User: I want to learn what makes a binder better against probable ATP-dependent DNA helicase RecS from Montipora. The target chain, possibly one domain of the protein, is: MSTNPSFESDLPEALDRSLSSFPEVKSLKAEQRLVIEKVVHGRDVFAQLPTGFGKSLTFQILPPLCKCLKSMGHNFPSKPLVVIVSPLLSIMEDQVKWLRSWGFAAAYIGESNGNERSIIHGQGNFNFVYASPEYLAGDSRFRDMFSQDFYRKNTVAIVCDEVHTVVDW
The starting binder, a 76-residue minibinder, is: MSDENYIRIIIAYDSDEGEFSEVSEKMIKKLSEIGEIEPIETDNVLIVKFDEEKLLEKQNIDLFEFLVEVFEIFRQ

Here is the predicted structure of the unmutated complex.
């Protein structure tokens, strides 16, 4: 992703618009903003944040943010998504439920309602896909899904989310 | 997609303030082996540029194998 003067002037507005998708968030904290800004400028990030700080927002904002930036004429995917690797099923279930309640297409691999097949085959137009770390190590279908057009063209980030945190901003 | 990689890596870790040193030091060491770490305005965020060719060349592993190693650091 490149930077230019119109991108820098558009980014604050895109951030403000994207926050409206998250009902209980009024503004970004400094470290949240730093992470988000570096990611959309094409950088990878390691962030260690206090428990309850709102770490999830740093990556959950990316699909609506990138879609907003795309609508402003910037070079972002047309169907942006984030893949989140999270260690606990209960966390993934809670995050997916909250994201759905805010209007996002979210799912996790292993969900009993057939979403796993849609995820693996690049169907369903998801904004968020959660998976446990075990899929990184041993599931060839998970590795192969990133070669599919949907994921190759639209995945903004892969997130290693080592947390015991419920949704908290 | 022009010449930029859209897929970013975000490693997000919850920590109470008093426990920052050991896991973060191991992570910083791991990241410095395969990428450029830039100075940051805070101690809590590191900016990295991964290079998949360096992963394959220097460690003979792909990105997913690297991410498994990242999760193993958290579990120690």
């Amino acid at each position: 992703m490149s930077t230019n003067p119109s991108f820098e002037s558009d980014l604050p507005e895109a951030l403000d618009r994207s926050l409206s998708s998250f009902p209980e968030v009024k503004s970004l904290k400094a470290e949240q903003r730093l992470v988000i800004e570096k990611v959309v400028h094409g950088r990878d990030v390691f962030a260690q944040l206090p428990t309850g700080f709102g770490k999830s927002l740093t990556f959950q904002i990316l699909p609506p943010l990138c879609k907003c930036l795309k609508s402003m004429g910037h070079n972002f995917p047309s169907k942006p998504l984030v893949v989140i690797v999270s260690p606990l099923l209960s966390i993934m279930e809670d995050q997916v439920k909250w994201l759905r309640s805010w209007g996002f297409a979210a799912a996790y691999i292993g969900e009993s309602n057939g979403n796993e097949r849609s995820i693996i085959h690049g169907q369903g137009n998801f904004n968020f896909v959660y998976a446990s770390p075990e899929y990184l190590a041993g599931d060839s279908r998970f590795r192969d899904m990133f070669s599919q057009d949907f994921y190759r063209k639209n995945t903004v980030a892969i997130v290693c989310d080592e947390v015991h945190t419920v949704v908290d901003w | 997609m022009s010449d930029e990689n859209y897929i970013r890596i975000i490693i997000a870790y919850d920590s109470d303030e008093g426990e920052f040193s050991e896991v973060s030091e191991k992570m910083i060491k791991k990241l410095s082996e395969i990428g450029e770490i830039e100075p940051i305005e805070t101690d809590n965020v590191l900016i990295v540029k991964f290079d998949e060719e360096k992963l394959l060349e220097k460690q003979n592993i792909d990105l997913f194998e690297f991410l498994v190693e990242v999760f193993e650091i958290f579990r120690q």
Where does it sit?

Reply: Binder strand 1 (residues 8-15) pairs backbone to backbone with two target strands, D44-L49 and V156-E162. Binder strand 3 (45-50) pairs with target D44 and F46. Helix 3 lays F64, L67 and F71 on a greasy patch around target L136, F146 and C160, while helix 1 touches target F46. Structures and binding outcomes here are all computed; nothing was measured in a laboratory.

User: Take a mutant with three substitutions: I11Y in strand 1, F20D in the following loop and T42R in a loop near target E31. How would binding shift?

Reply: It would probably weaken, so the starting design stays the current lead. I11 packs on target F46; Y11 keeps that and adds C160. R42 gains packing on E31, but D20 nearly loses the contact F20 had with Q48. The contacts don't explain the drop clearly, and the three changes can't be separated.

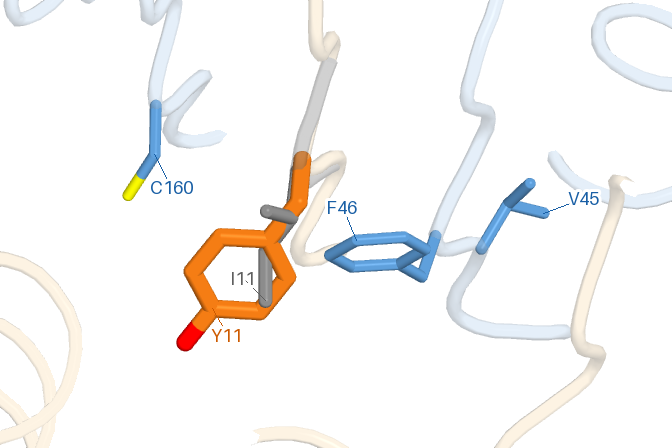
Close-up of I11Y, with the old side chain gray, the new one orange and target residues V45, F46 and C160 blue. The close-ups each come from a single predicted structure, whose polar contacts are dashed; the text follows the consensus of the predictions, so the two can differ.

User: True or false: a mutant with D14R at the end of strand 1, T42Q in the loop and F74V near the end of helix 3 binds less tightly than the current lead.

Reply: True, it is predicted to bind less tightly, and the lead stays. D14 forms a salt bridge with target K55. R14 instead sits near that lysine with the same charge, though it finds a new salt bridge with E162. Q42 packs on E31 and L34, and V74 swaps E162 for V163 and V167. Repulsion from K55 may be the main cost, but the other two substitutions could share the blame.

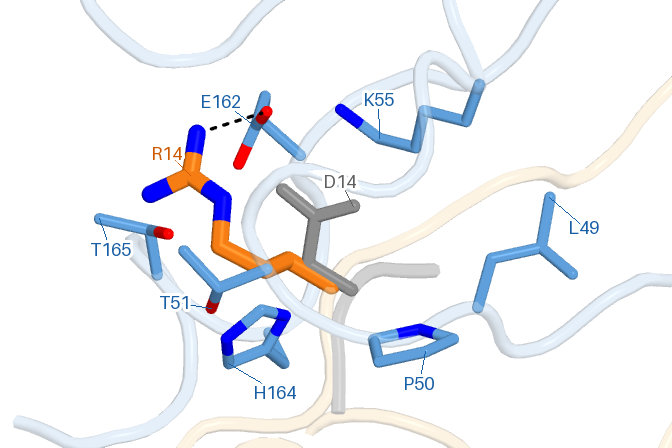
Close-up of D14R beside target residues L49, P50, T51, K55, E162, H164 and T165.

User: Does I47W, in strand 3, gain or lose affinity relative to the current lead?

Reply: Neither, by prediction; the lead is unchanged. I47 packs on target K38, R43 and V45, whereas W47 keeps only K38. The larger aromatic ring brings no extra contact, which may be why its size earns nothing.

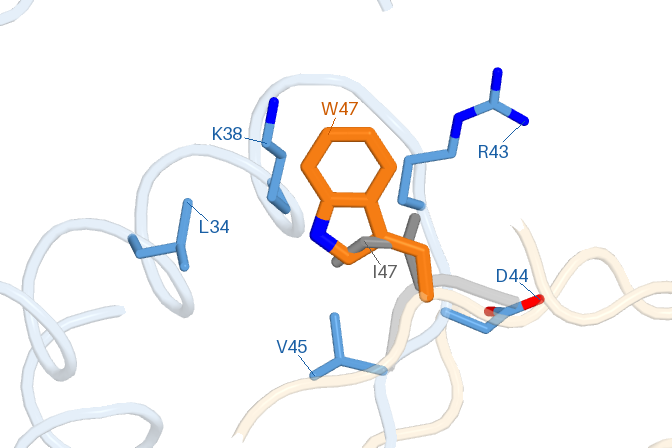
Close-up of I47W with target residues L34, K38, R43, D44 and V45.

User: What does F20L, in the loop after strand 1, do to the strength of the complex?

Reply: Nothing notable is expected, and the lead stays. F20 packs on target Q48, and the smaller L20 hardly reaches it. That contact probably contributes little, since losing most of it costs nothing visible.

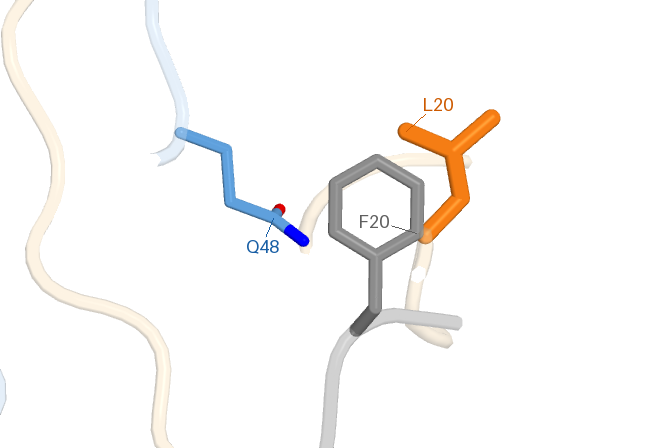
Close-up of F20L with target residue Q48.

User: How would binding shift with F74L, near the end of helix 3?

Reply: It would probably strengthen, and F74L is carried forward in the new current lead. Both F74 and L74 pack on target E162, so the direct contact hardly changes. Elsewhere, I7 gains F146 while F20 loses Q48. Leucine's smaller side chain may simply fit better here, but the contacts don't prove it.

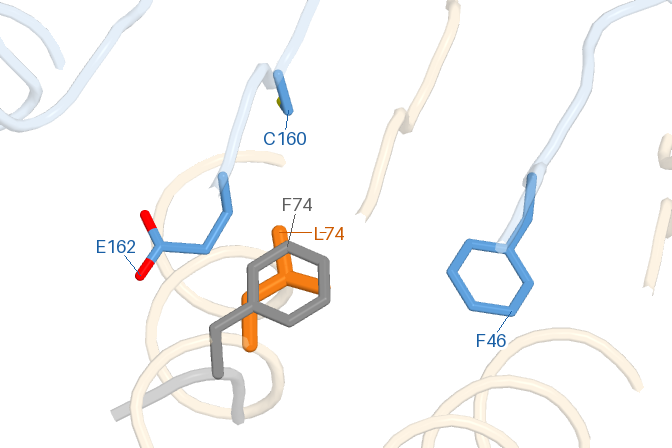
Close-up of F74L with target residues F46, C160 and E162.

User: True or false: a mutant combining L63F, F64I and L67M, all in helix 3, binds less tightly than the current lead.

Reply: True, the prediction is weaker binding, so the lead stays. F63 gains packing on target F146 and I158. I64 keeps F142, R143 and F146 but loses L136, and M67 keeps I158 while losing L136 and C160. Reduced greasy contact with L136 is a plausible cause, though no single substitution can be blamed.

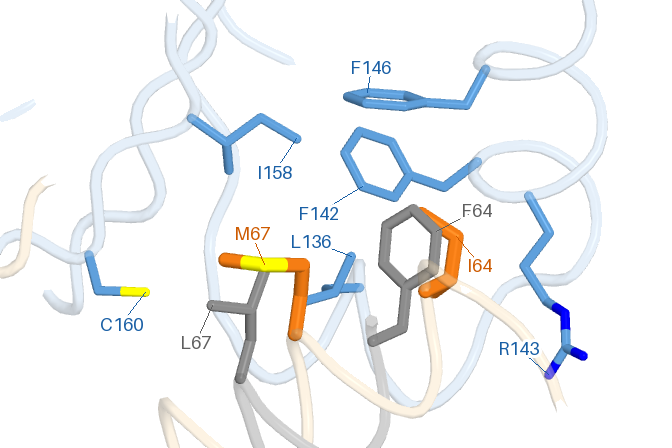
Close-up of F64I and L67M with target residues L136, F142, R143, F146, I158 and C160.

User: Does a mutant with A12V in strand 1, E17P in the next loop and V70I in helix 3 gain or lose affinity?

Reply: It is predicted to lose affinity, and the lead is kept. A12 packs on target K55; V12 adds F59 and D161. I70 holds the C160 contact V70 had, while P17 drops a faint touch on H164. Nearby, D16 loses its hydrogen bonds to T51. Proline's rigidity may disturb that loop, but the mutant can't isolate its effect.

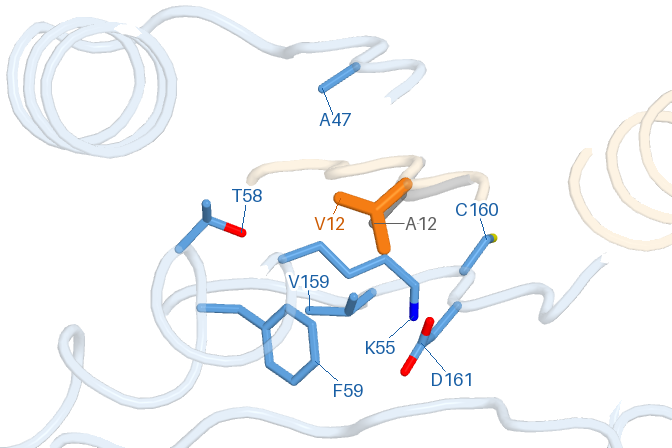
Close-up of A12V with target residues A47, K55, T58, F59, V159, C160 and D161.

User: What do A12L in strand 1, S21D in the loop before helix 1 and L46A in strand 3 do together to the strength of the complex?

Reply: They are predicted to strengthen it, and all three join the current lead. L12 packs on target K55, F59 and V159, where A12 reached only K55. D21 replaces S21's hydrogen bond to Q48 with one from its own backbone. A46 pairs with F46 and packs on it, where L46 had paired with Q48. L12's larger greasy surface probably helps, but the gain belongs to the set.

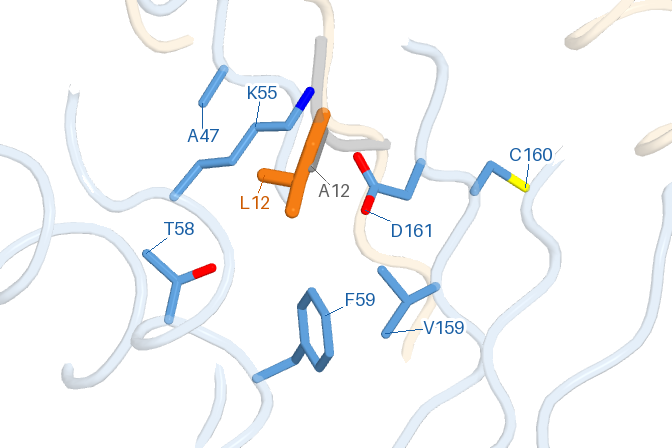
Close-up of A12L with target residues A47, K55, T58, F59, V159, C160 and D161.

User: How would binding shift with M27I in helix 1 plus V68A and F71M in helix 3?

Reply: It would probably not shift, and the lead stays. I27 still packs on target F46, as M27 does. A68 keeps L136 but loses A137, and M71 keeps P133 and C160 but loses V85 and L136. Methionine is still greasy, which may soften the loss of the ring.

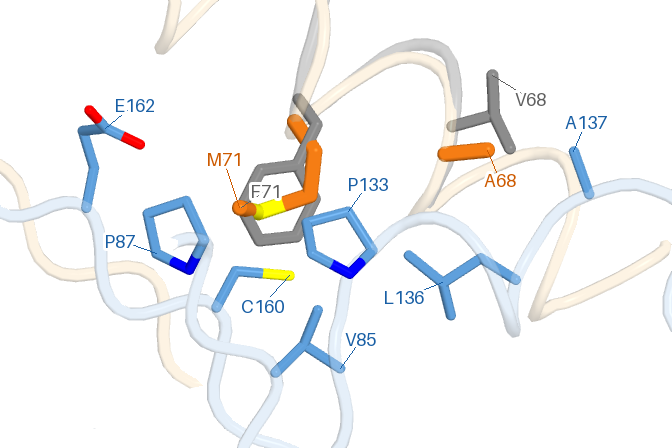
Close-up of F71M and V68A with target residues V85, P87, P133, L136, A137, C160 and E162.

User: True or false: I28V, in helix 1, binds less tightly than the current lead.

Reply: False; binding is predicted to be roughly equal, and the lead stays. Both I28 and V28 only graze target F46. Removing one carbon from a side chain with so little contact should matter little.

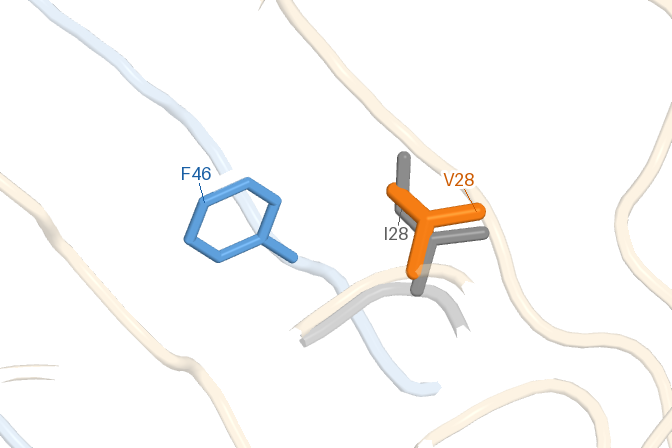
Close-up of I28V with target residue F46.

User: Does V68A, on its own in helix 3, gain or lose affinity?

Reply: Neither, according to the prediction, so the lead is unchanged. V68 packs on target L136 and A137, and A68 keeps only L136. The second contact seems to be worth little.

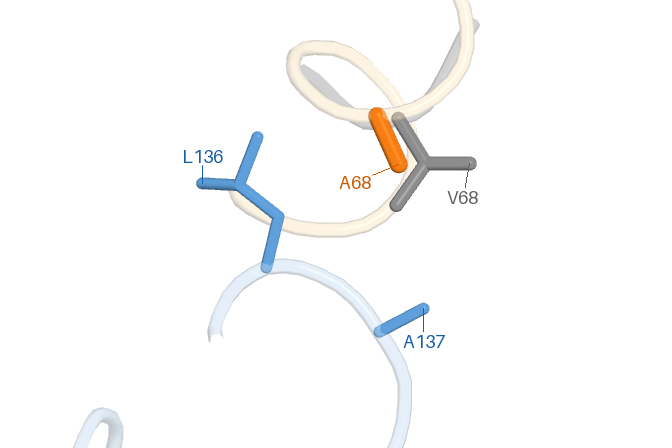
Close-up of V68A with target residues L136 and A137.

User: What does a mutant with D14E in strand 1 and V48A and F50I in strand 3 do to the strength of the complex?

Reply: It is predicted to strengthen it, and all three substitutions enter the current lead. D14 has a salt bridge with target K55; E14 still packs on K55 and adds packing and a hydrogen bond at T51. A48 keeps its backbone pairing with D44 but loses the side-chain packing, and I50 still packs on D44. E14's longer acidic side chain may help by reaching T51, though the three aren't separated.

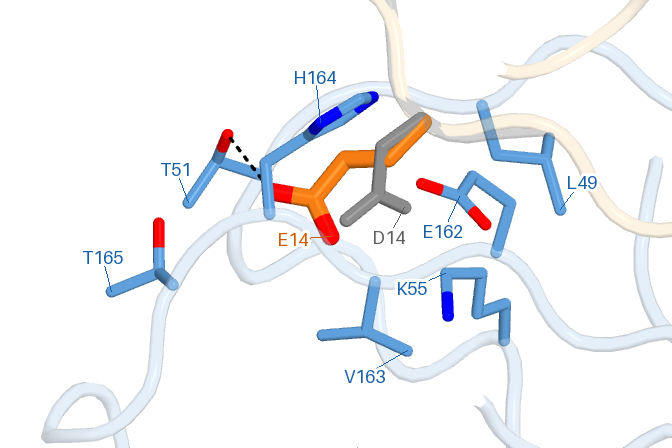
Close-up of D14E with target residues L49, T51, K55, E162, V163, H164 and T165.

User: How would binding shift with M27I in helix 1 and E65D and V68A in helix 3?

Reply: It would probably not shift; the lead stays. I27 keeps target F46, and A68 keeps both L136 and A137. D65 forms a salt bridge with R143, which E65 hardly touches. Being exposed to water may limit what that charge pair is worth.

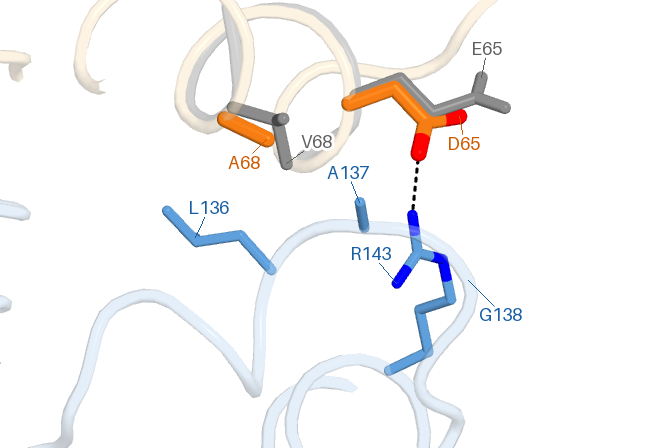
Close-up of V68A and E65D with target residues L136, A137, G138 and R143.

User: True or false: a mutant with A46M in strand 3, D62E in the loop before helix 3 and L67Q in that helix binds less tightly than the current lead.

Reply: True, weaker binding is predicted, and the lead stays. M46 keeps A46's contacts with target F46. E62 loses D62's salt bridge with R143. L67 packs on L136 and C160; Q67 keeps L136 and adds V85 and P133, but leaves C160. A polar side chain on this greasy patch is a likely cost, though D62E may contribute.

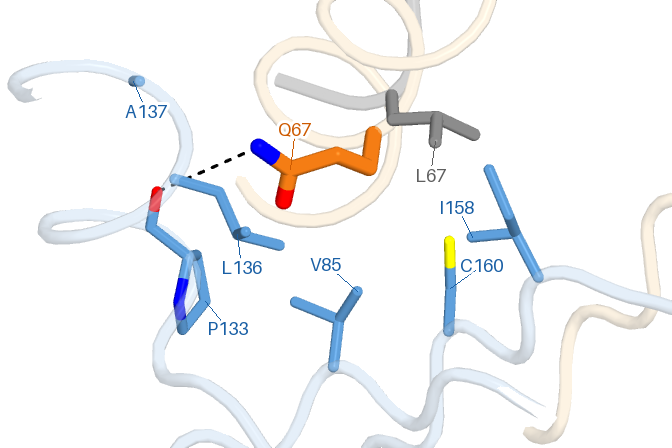
Close-up of L67Q with target residues V85, P133, L136, A137, I158 and C160.

User: Does a mutant with Y6K and D16E in loops and V45I in strand 3 gain or lose affinity?

Reply: Neither is predicted, and the lead stays. K6 barely meets target V156, where Y6 has no steady contact. E16 keeps D16's hydrogen bonds to T51 and adds packing on P50. I45 keeps E31, L34 and V35 and adds A47. These changes preserve charge or greasiness at 16 and 45, which fits the flat result.

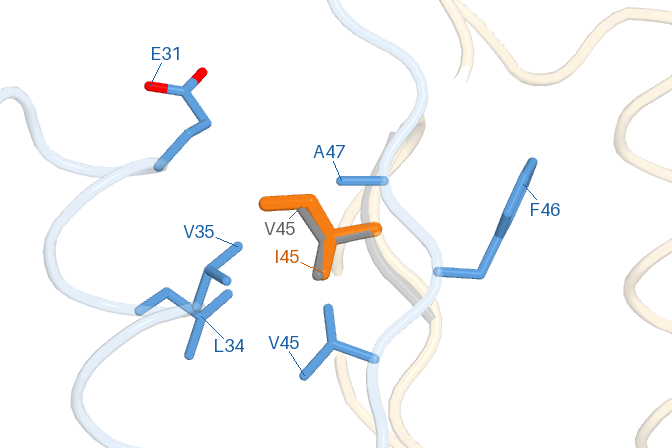
Close-up of V45I with target residues E31, L34, V35, V45, F46 and A47.

User: What do R8K and E14Y in strand 1, with E65D in helix 3, do to the strength of the complex?

Reply: Nothing notable is expected, so the lead holds. R8 has a salt bridge with target D44 and packs on V39, G42, R43 and A157; K8 keeps V39, G42 and the backbone pairing. Y14 loses K55 but keeps T51 and adds P50 and H164. D65 again forms a salt bridge with R143. Gains and losses may cancel, but the contacts can't show that.

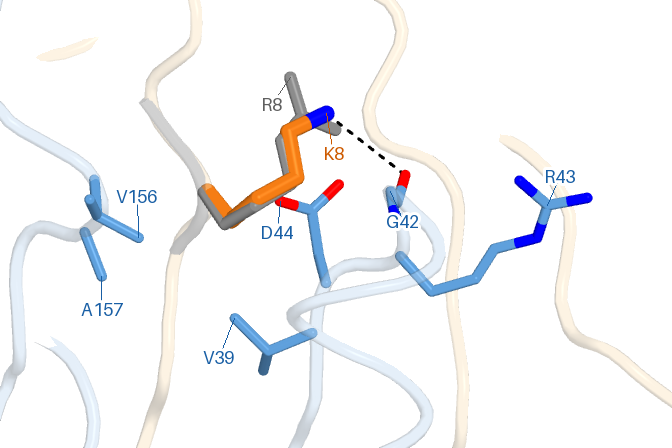
Close-up of R8K with target residues V39, G42, R43, D44, V156 and A157.

User: How would binding shift with V68A alone, now that the lead has changed since it was last tried by itself?

Reply: It would probably not shift, and the lead stays. As before, A68 keeps target L136 and loses A137. Trimming this side chain seems harmless in either background.

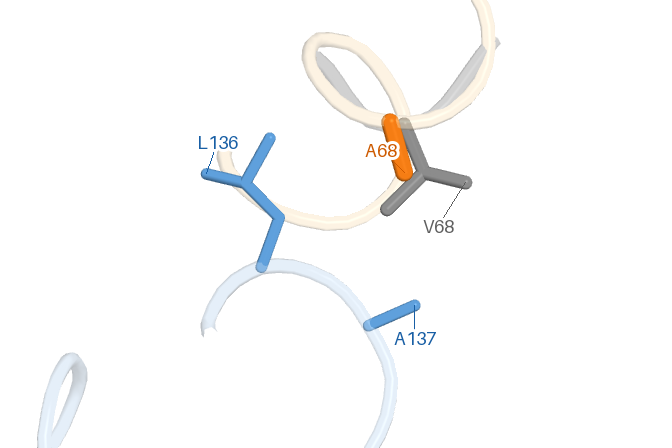
Close-up of V68A in the later lead, with target residues L136 and A137.

User: True or false: I11N, in the middle of strand 1, binds less tightly than the current lead.

Reply: True, and the predicted loss is large; the lead stays. I11 packs on target F46 and C160. N11 keeps the backbone pairing with V45 and A47 and still meets F46, but loses C160. A polar side chain probably suits this greasy spot badly. This is a lone substitution, so the loss is its own.

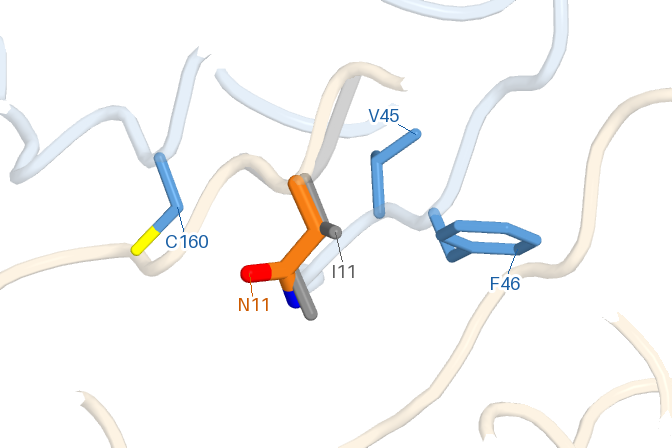
Close-up of I11N with target residues V45, F46 and C160.

User: Which design ends up best?

Reply: The lead carrying F74L, A12L, S21D, L46A, D14E, V48A and F50I, predicted to bind far better than the start. Its sequence is: MSDENYIRIIILYESDEGEFDEVSEKMIKKLSEIGEIEPIETDNVAIAKIDEEKLLEKQNIDLFEFLVEVFEILRQ

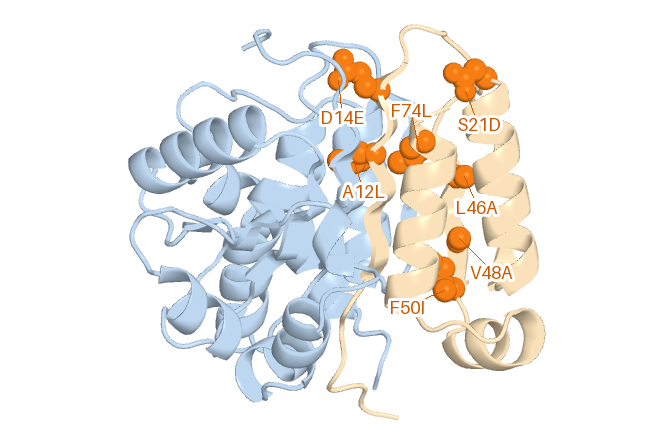
The whole final complex, with the target pale blue, the binder pale orange and the side chains that differ from the start shown as orange spheres.

User: So what does this target want from a binder?

Reply: The predictions favor a strand 1 that pairs with both target strands and carries greasy side chains at 10, 11 and 12. Position 11 gives the clearest warning: asparagine there is costly. Leucine at 12 came with a gain, but valine came in a losing set, so greasiness alone is no guarantee.

At 14, near K55 and T51, an acid looks suitable and tyrosine seems tolerable; arginine is best avoided, though it was only tried in company. In helix 3, keep large greasy side chains at 64 and 67, facing L136 and its neighbors. Methionine at 71 appears acceptable, and leucine at 74 is favored over phenylalanine.

Acids at 38 and 62 suit R43 and R143, but a new salt bridge from position 65 brought no visible gain. Positions 20, 28, 47 and 68 each tolerated a single greasy swap, so they offer freedom more than strength. Small side chains at 46 and 48 came with gains, but only alongside other changes, so their own value remains open.